The target is a cold shock domain-containing protein from Bradyrhizobium.

Target sequence: MPKGMVKLFKEDKGFGFIKPDTGGEDIFFHVTSLLPGVTPRPGDRVTFELGVDRRTGRSRADKVMMG

Starting nanobody, numbered sequentially along the chain: DVQLVESGGGLVQAGGSLRLSCAASGFSPGADADYWGRQAPGKGREWVSGIRIDTGQTAYASSVKGRFTISRDNAKNTLYLQMNNLKPEDTALYYCARRDVYESGGYRRAYHHWGQGTQVTVSS

Structure prediction before any mutation:
């Protein structure tokens, strides 16, 4: 599974970004990609599934898991 | 029309254990996660633990990690919370919830279904 580090999470806006371990552009994630109640902090290590945001055509992280 | 019914609450001495159950019924095609929350008297709701329905991945609030265990029986559509080494500060109304995720207008959105709750009281 892809791995990375949380770059930021805007809880009030419901989205964040992950810096992937493989490098390249930061990967967007929506708050619904997290388990309810999980609040990631910058620097937290995560694993995730790669998907595509149909609105923008860019990569999106799905099923983001801490650790 | 999802219905969630909690059971298993009660009065227990500090250090004791309880197992909560949450029976889910009704149609929830977008269900992706189940979770437990709690509300102590005079306080806001606190998230306790969650589980992702399709993968079984779990998460816990720091206040309960190592003491509580969330699980599901998928065949029975039932959510559990095993609570060990209970403390007086765990006293609260415990409720289960289910998150449905859907897309509307190209945006991901969530809807939460809530149970009525079951009381847990931990005496010192």
């Amino acid at each position: 599974m892809p791995k990375g580090m949380v770059k930021l999470f805007k809880e009030d806006k419901g989205f964040g970004f992950i810096k992937p371990d493989t490098g390249g552009e930061d990967i967007f994630f929506h708050v619904t990609s997290l388990l309810p109640g999980v609040t990631p902090r910058p620097g937290d290590r995560v694993t995730f599934e790669l998907g595509v945001d149909r609105r923008t055509g860019r990569s999106r992280a799905d099923k983001v898991m801490m650790g | 029309d999802v219905q969630l019914v909690e059971s298993g609450g009660g009065l227990v001495q500090a250090g004791g254990s309880l197992r909560l159950s949450c029976a889910a019924s009704g149609f929830s095609p977008g269900a992706d996660a189940d979770y437990w929350g709690r509300q102590a008297p005079g306080k806001g709701r606190e998230w306790v633990s969650g589980i992702r329905i399709d993968t079984g991945q779990t998460a816990y609030a720091s206040s309960v990690k190592g003491r509580f265990t969330i699980s599901r029986d998928n065949a029975k559509n039932t959510l559990y919370l095993q609570m060990n080494n209970l403390k007086p500060e765990d006293t609260a109304l415990y409720y289960c919830a289910r998150r449905d995720v859907y897309e509307s207008g190209g945006y991901r959105r969530a809807y939460h279904h809530w149970g009525q709750g079951t009381q847990v009281t931990v005496s010192s």

All structures and binding outcomes here are computed predictions, and none has been checked by experiment.

Take Y to H at position 35 with R to L at position 99. This change seems to hurt predicted binding badly relative to the starting nanobody, our initial template. In the template, binder Y35 in CDR1 rests against target P36, while binder R99 in CDR3 hydrogen bonds to the backbone of target T32 and L34 and lies against T32 and P36. A leucine side chain cannot make those bonds, which may be why the candidate has no reliable placement.

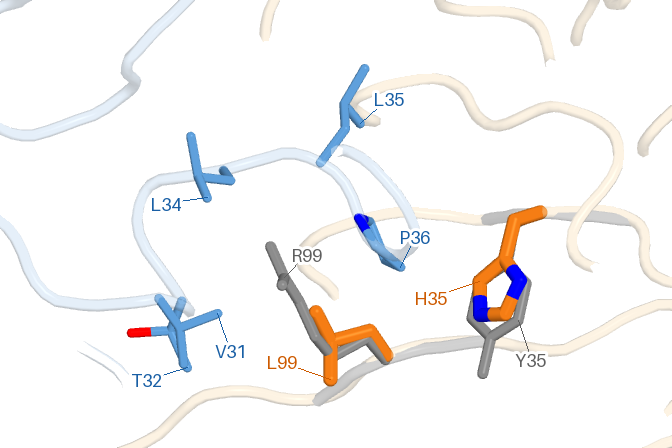
Binder R to L at 99 and Y to H at 35, overlaid on the template pose, with old side chains gray, new ones orange, and target T32, L34 and P36 blue. The close-ups each come from a single predicted structure, whose polar contacts are dashed; only those that persist from model to model count as bonds in the text.

Replacing Q with W at position 57 and R with L at position 108 makes predicted binding much weaker. Binder Q57 in CDR2 lies against target M65. Binder R108 in CDR3 hydrogen bonds to target T32 and S33 and forms a salt bridge with D62. Leucine gives up that polar chemistry and tryptophan adds bulk, but with no dependable pose, either could be responsible.

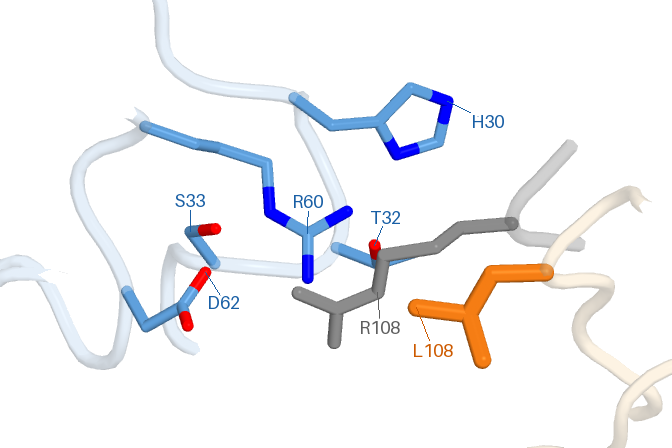
Binder R to L at 108, overlaid on the template pose near target H30, T32, S33 and D62.

For the binder carrying I to M at position 51 and Q to M at position 57, modelled association is strongly disfavored relative to the template. Binder I51 only grazes target L35, and methionine looks like a reasonable partner for target M65. Even so, no convincing complex emerges, and the old contacts do not explain why.

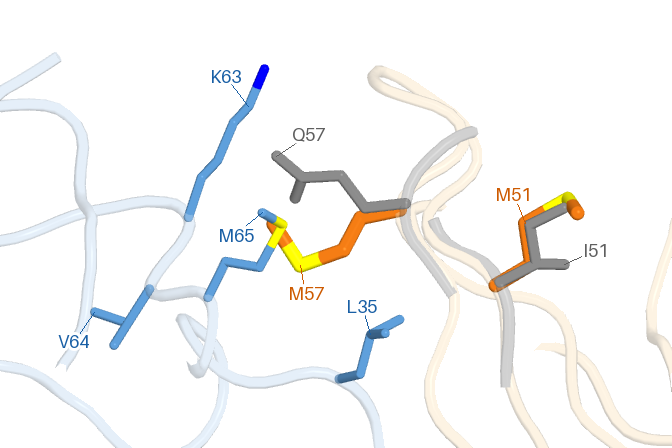
Binder Q to M at 57 and I to M at 51, overlaid on the template pose near target L35 and M65.

The combination of Y to F at position 35, T to D at position 55 and R to G at position 99 seems to hurt badly in the prediction, leaving the pose uncertain. Phenylalanine keeps a ring for target P36, and binder T55 has little contact with target K63 to lose. The likeliest cost is glycine, which removes the whole side chain that holds the target backbone.

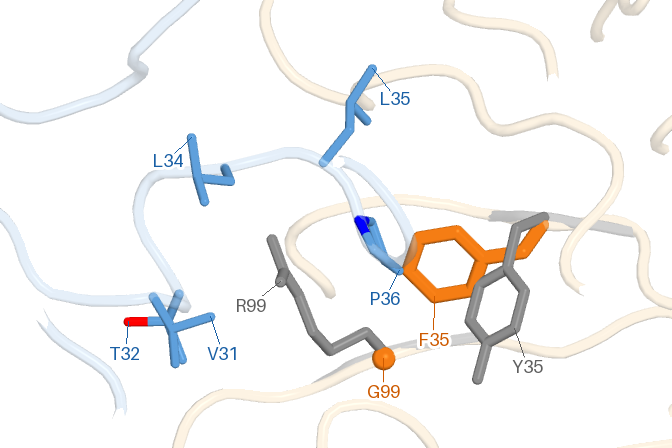
Binder R to G at 99 and Y to F at 35, overlaid on the template pose near target T32, L34 and P36.

Pairing Y to R at position 35 with R to K at position 99 makes computed binding far weaker, with no settled pose. Lysine keeps the charge but lacks arginine's flat, branched group of hydrogen bond donors, so it may not span target T32 and L34. The ring against target P36 disappears too, so the two effects cannot be separated.

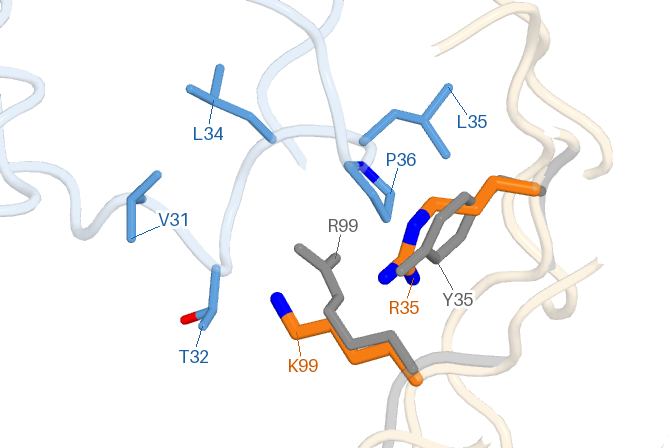
Binder R to K at 99 and Y to R at 35, overlaid on the template pose near target T32, L34 and P36.

With R to S at position 52 and R to K at position 109, predicted association is heavily disfavored. Binder R52 in CDR2 hydrogen bonds to the backbone of target S33 and lies along L35 and K63, whereas binder R109 only brushes target T32. Serine is probably too short to cover that surface, though the candidate cannot be placed well enough to check.

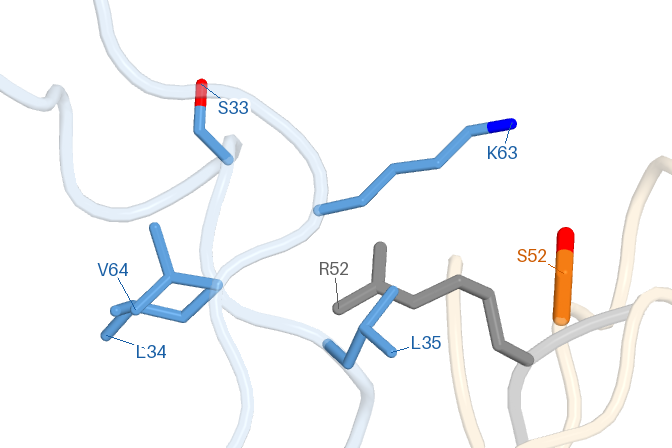
Binder R to S at 52, with target S33, L35 and K63.

Changing R to I at position 99 and G to Y at position 106 seems to do serious harm to modelled binding, and no trustworthy pose results. Isoleucine offers nonpolar surface but no side-chain donors for the target backbone. Tyrosine might also restrict CDR3 where binder G106 skims target R55.

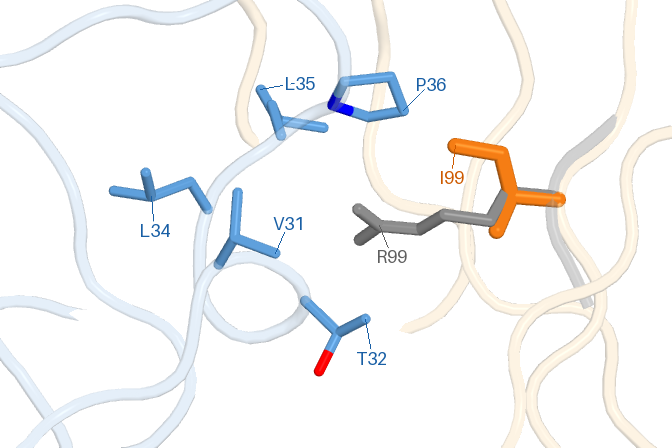
Binder R to I at 99, overlaid on the template pose near target T32, L34 and P36.

Together, Y to W at position 35, G to F at position 50 and A to W at position 59 make expected binding much weaker. Binder G50 and A59 in CDR2 lightly touch target L35, beside the stretch from P36 to V38 that meets binder framework residue W47. Larger rings plausibly crowd this target loop, although the candidate's placement is unresolved.

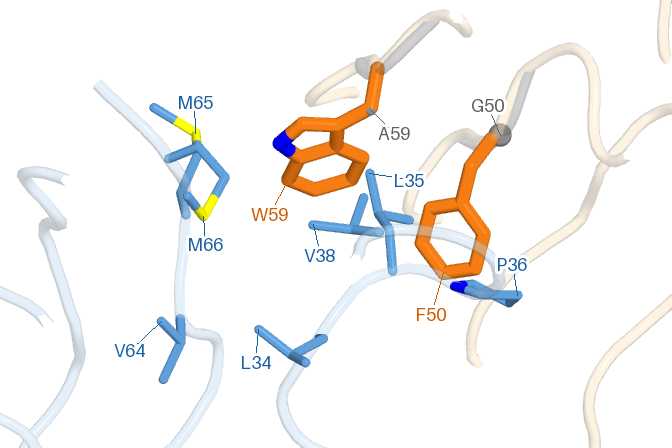
Binder A to W at 59 and G to F at 50, overlaid on the template pose near target L35, P36 and V38.

For the binder carrying R to W at position 52 and G to Y at position 105, predicted association is favored over the template. Binder W52 gives up the hydrogen bond to target S33 but lies across S33, L34, L35 and K63. Binder Y105 only grazes target R55, where glycine has no steady contact, and binder R108 loses its backbone hydrogen bond to target H30. The broad indole ring, well suited to leucine and the aliphatic part of lysine, is the likelier source of the gain, though it is not tested alone. This candidate becomes the template.

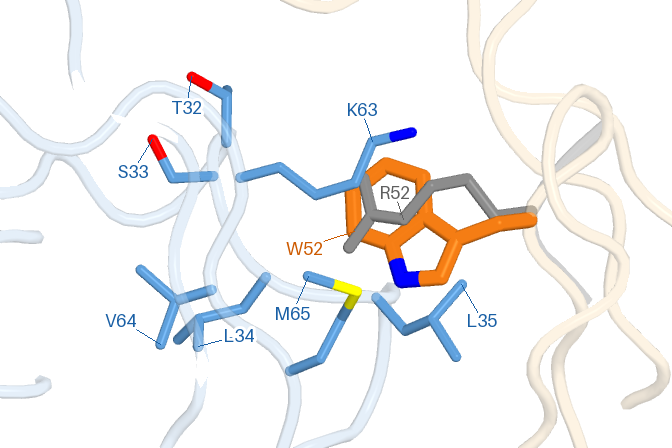
Binder R to W at 52, with target S33, L34, L35 and K63.

The change of I to Y at position 51 with R to Q at position 108 seems to hurt predicted binding. Binder Y51 still only brushes target L35. Binder Q108 keeps a hydrogen bond to target T32 and removes a positive charge near R60, while binder E103 gains a salt bridge with target R54. Those contacts look harmless or helpful, so they do not account for the decline.

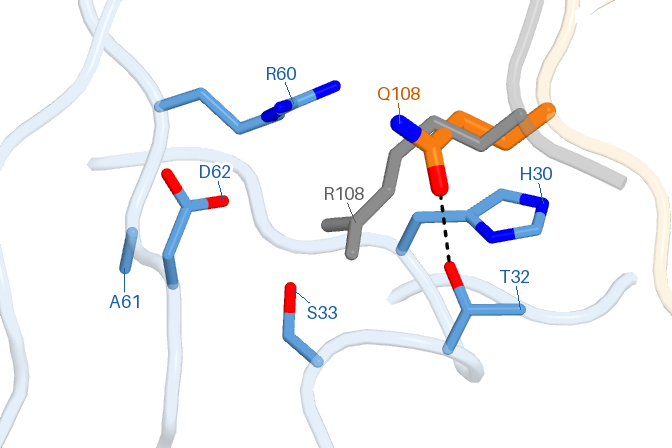
Binder R to Q at 108, with target H30, T32 and R60.

Introducing D to N at position 32, Y to L at position 35 and R to Y at position 99 makes computed binding far weaker. Binder D32 in CDR1 has only marginal contact with target T32, so suspicion falls on the other replacements. Leucine removes the ring beside target P36, and tyrosine is unlikely to reproduce arginine's bonds to the target backbone. No reliable pose is available to confirm this.

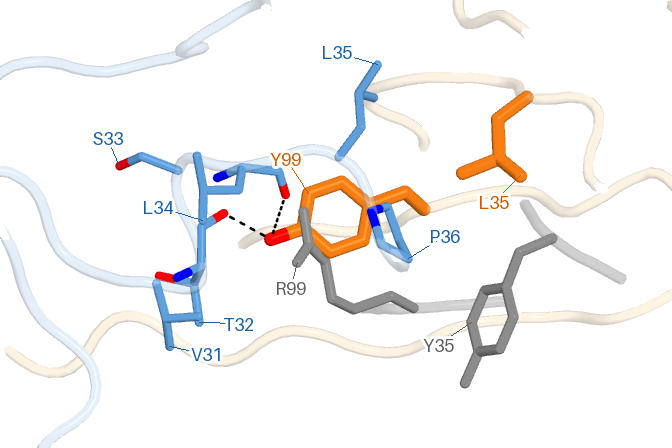
Binder R to Y at 99 and Y to L at 35, with target T32, L34 and P36.

With R to I at position 108 and A to P at position 110, modelled association is favored over the template. Binder I108 trades a hydrogen bond to target T32 for packing against H30 and T32, and the positive charge near target R60 is gone. Binder P110 settles against target T32, which alanine hardly reaches, and may also stiffen CDR3. Compact nonpolar side chains appear to suit this patch, but the credit belongs to the pair. Both are carried into the template.

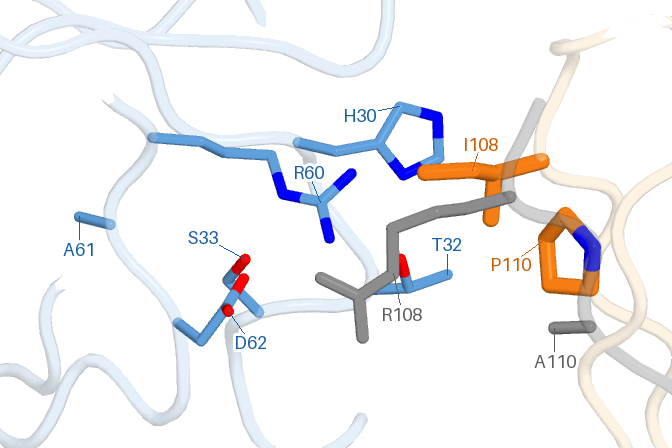
Binder R to I at 108 and A to P at 110, with target H30, T32 and R60.

The set of W to K at position 52, A to L at position 59 and I to Y at position 108 seems to hurt severely, and the prediction gives no firm pose. In the template, binder W52 covers target S33 through L35, K63 and M65. Lysine is narrower and would bring a positive charge toward target K63. The larger side chains at binder positions 59 and 108 may add crowding.

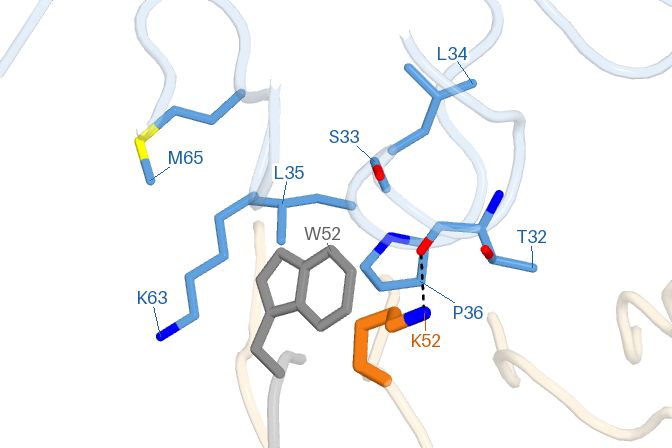
Binder W to K at 52, with target S33, L35, K63 and M65.

Combining D to H at position 32, R to K at position 99 and I to L at position 108 makes predicted binding much weaker, with no dependable placement. Lysine and leucine look conservative, but both alter shape. As before, charge alone may not replace binder R99's bonds to the target backbone, and leucine may fit target H30 and T32 differently from isoleucine.

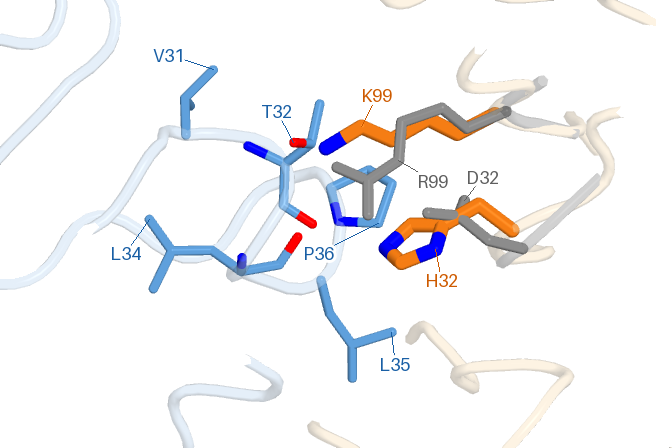
Binder R to K at 99 and D to H at 32, overlaid on the template pose near target T32, L34 and P36.

For the binder carrying G to W at position 50 and G to Q at position 106, computed association is strongly disfavored. Binder W50 does reach target L35 and P36, but binder A33 loses target P36 and binder W47 loses target G37 and V38. Binder Q106 also lacks glycine's backbone hydrogen bond to target R55. The new ring appears to win its contacts by displacing the target loop from its existing partners.

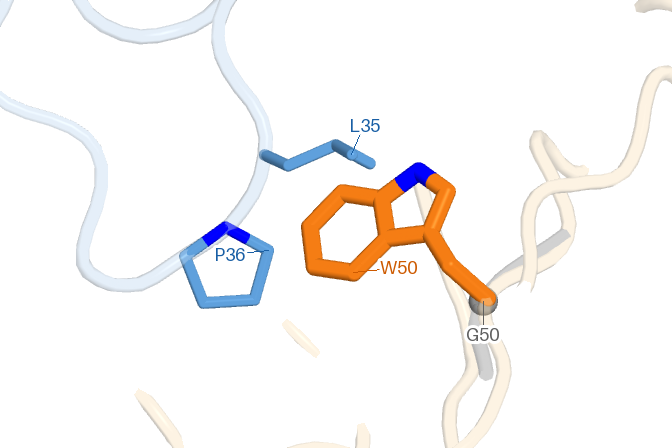
Binder G to W at 50, with the template overlaid on the new pose near target L35 and P36.

Changing D to N at position 32, Y to L at position 35 and I to Y at position 108 seems to hurt modelled binding greatly. Binder N32 still skims target T32, and binder L35 still meets target P36. Binder Y108 lies against target H30 and R60, hydrogen bonding to the latter, and binder T55 gains contact with target K63. However, binder H112 loses target P36. Poorer enclosure of that proline may matter, but the contacts hardly explain so large a drop.

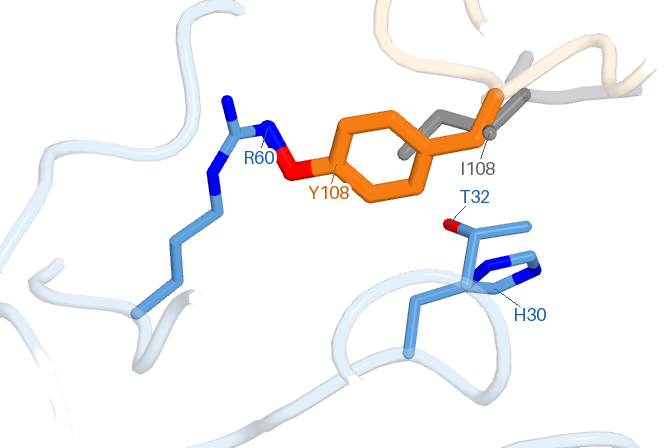
Binder I to Y at 108, with target H30, T32 and R60.

The replacements W to R at position 52, D to R at position 54 and G to A at position 106 make expected binding far weaker. Binder R52 hydrogen bonds to the backbone of target T32 and L34 but loses tryptophan's broad packing. Reversing the charge at binder position 54 removes the salt bridge with target K63. Binder A106 loses the backbone bond to target R55, and binder H112 leaves target P36. These losses probably add up.

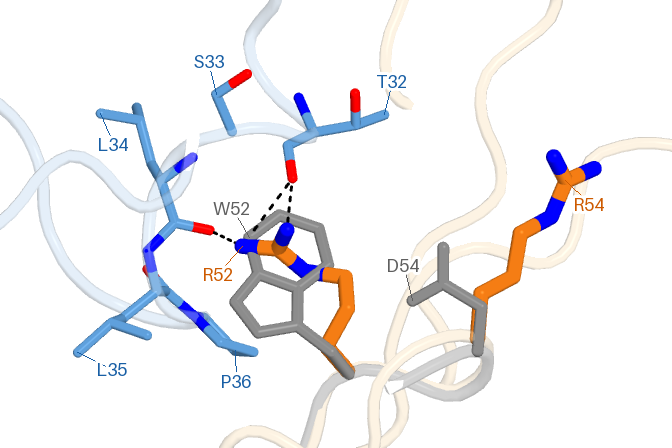
Binder W to R at 52 and D to R at 54, with the template overlaid on the new pose near target T32, L34 and L35.

With T to D at position 55, Q to R at position 57 and E to D at position 103, predicted association is favored over the template. Binder D55 turns a glancing contact with target K63 into a salt bridge, and binder D103 does the same with target R54. Binder R57 pairs with target E49 while staying against M65. There are like charges nearby, with binder D55 close to target E49 and binder R57 close to target K63, but the attractions seem to outweigh them. All three replacements join the template, including the D55 that earlier fared poorly alongside F35 and G99.

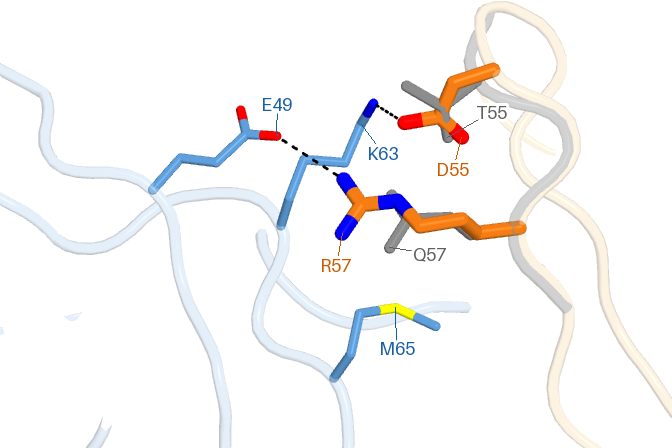
Binder Q to R at 57 and T to D at 55, with target E49, K63 and M65.

The change of I to M at position 51 with W to V at position 52 seems to hurt predicted binding badly. Binder V52 keeps only target M65 from tryptophan's footprint, and binder M51 just grazes that same residue. Binder D55 and R57 pick up target M1, with R57 also bonding to the backbone of target T47. Meanwhile, binder D55 loses its salt bridge to target K63, and binder A33 and W47 lose target P36 and V38 respectively. Without the large ring, the interface appears to slip.

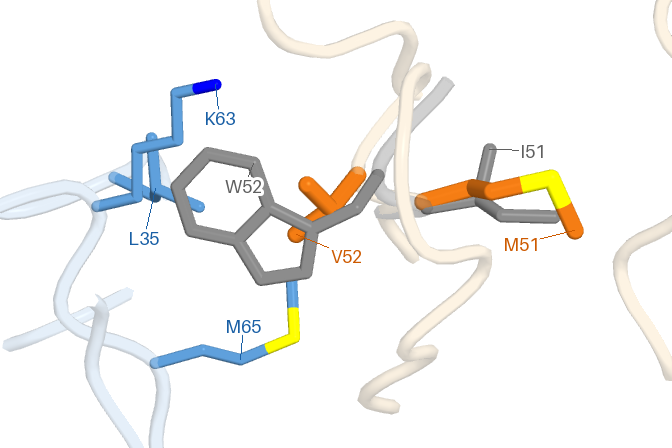
Binder W to V at 52 and I to M at 51, with the template overlaid on the new pose near target L35, K63 and M65.

The best design overall therefore carries W52, D55, R57, D103, Y105, I108 and P110. It has a confidently modelled interface and is predicted to bind far better than the starting nanobody.

Final sequence: DVQLVESGGGLVQAGGSLRLSCAASGFSPGADADYWGRQAPGKGREWVSGIWIDDGRTAYASSVKGRFTISRDNAKNTLYLQMNNLKPEDTALYYCARRDVYDSYGYIRPYHHWGQGTQVTVSS

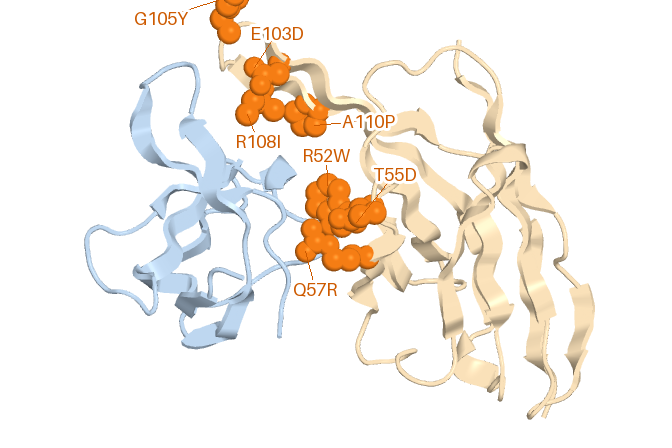
The whole final complex, with the target pale blue, the binder pale orange and side chains that differ from the start as orange spheres.

For this target, the predictions favor a binder that encloses the stretch from T32 to V38. Binder A33, Y35, W47 and H112 surround target P36, and binder R99 holds the backbone of target T32 and L34. Every candidate that replaces binder Y35 or R99 does far worse, although neither is ever changed alone. At binder position 52 the predictions favor a broad aromatic side chain over target L35 and its neighbors. In CDR3 they favor compact nonpolar residues, with binder I108 against target H30 and T32 and binder P110 against that same threonine.

Around this core, they favor complementary charges: acidic binder residues at 54 and 55 for target K63, arginine at binder position 57 for target E49, and aspartate at binder position 103 for target R54. They argue against bulk at binder positions 50 and 59, a small or positive side chain in place of binder W52, tyrosine at binder position 108, and replacing binder I51 or G106. Since every candidate combines replacements, each of these single-position preferences is an inference.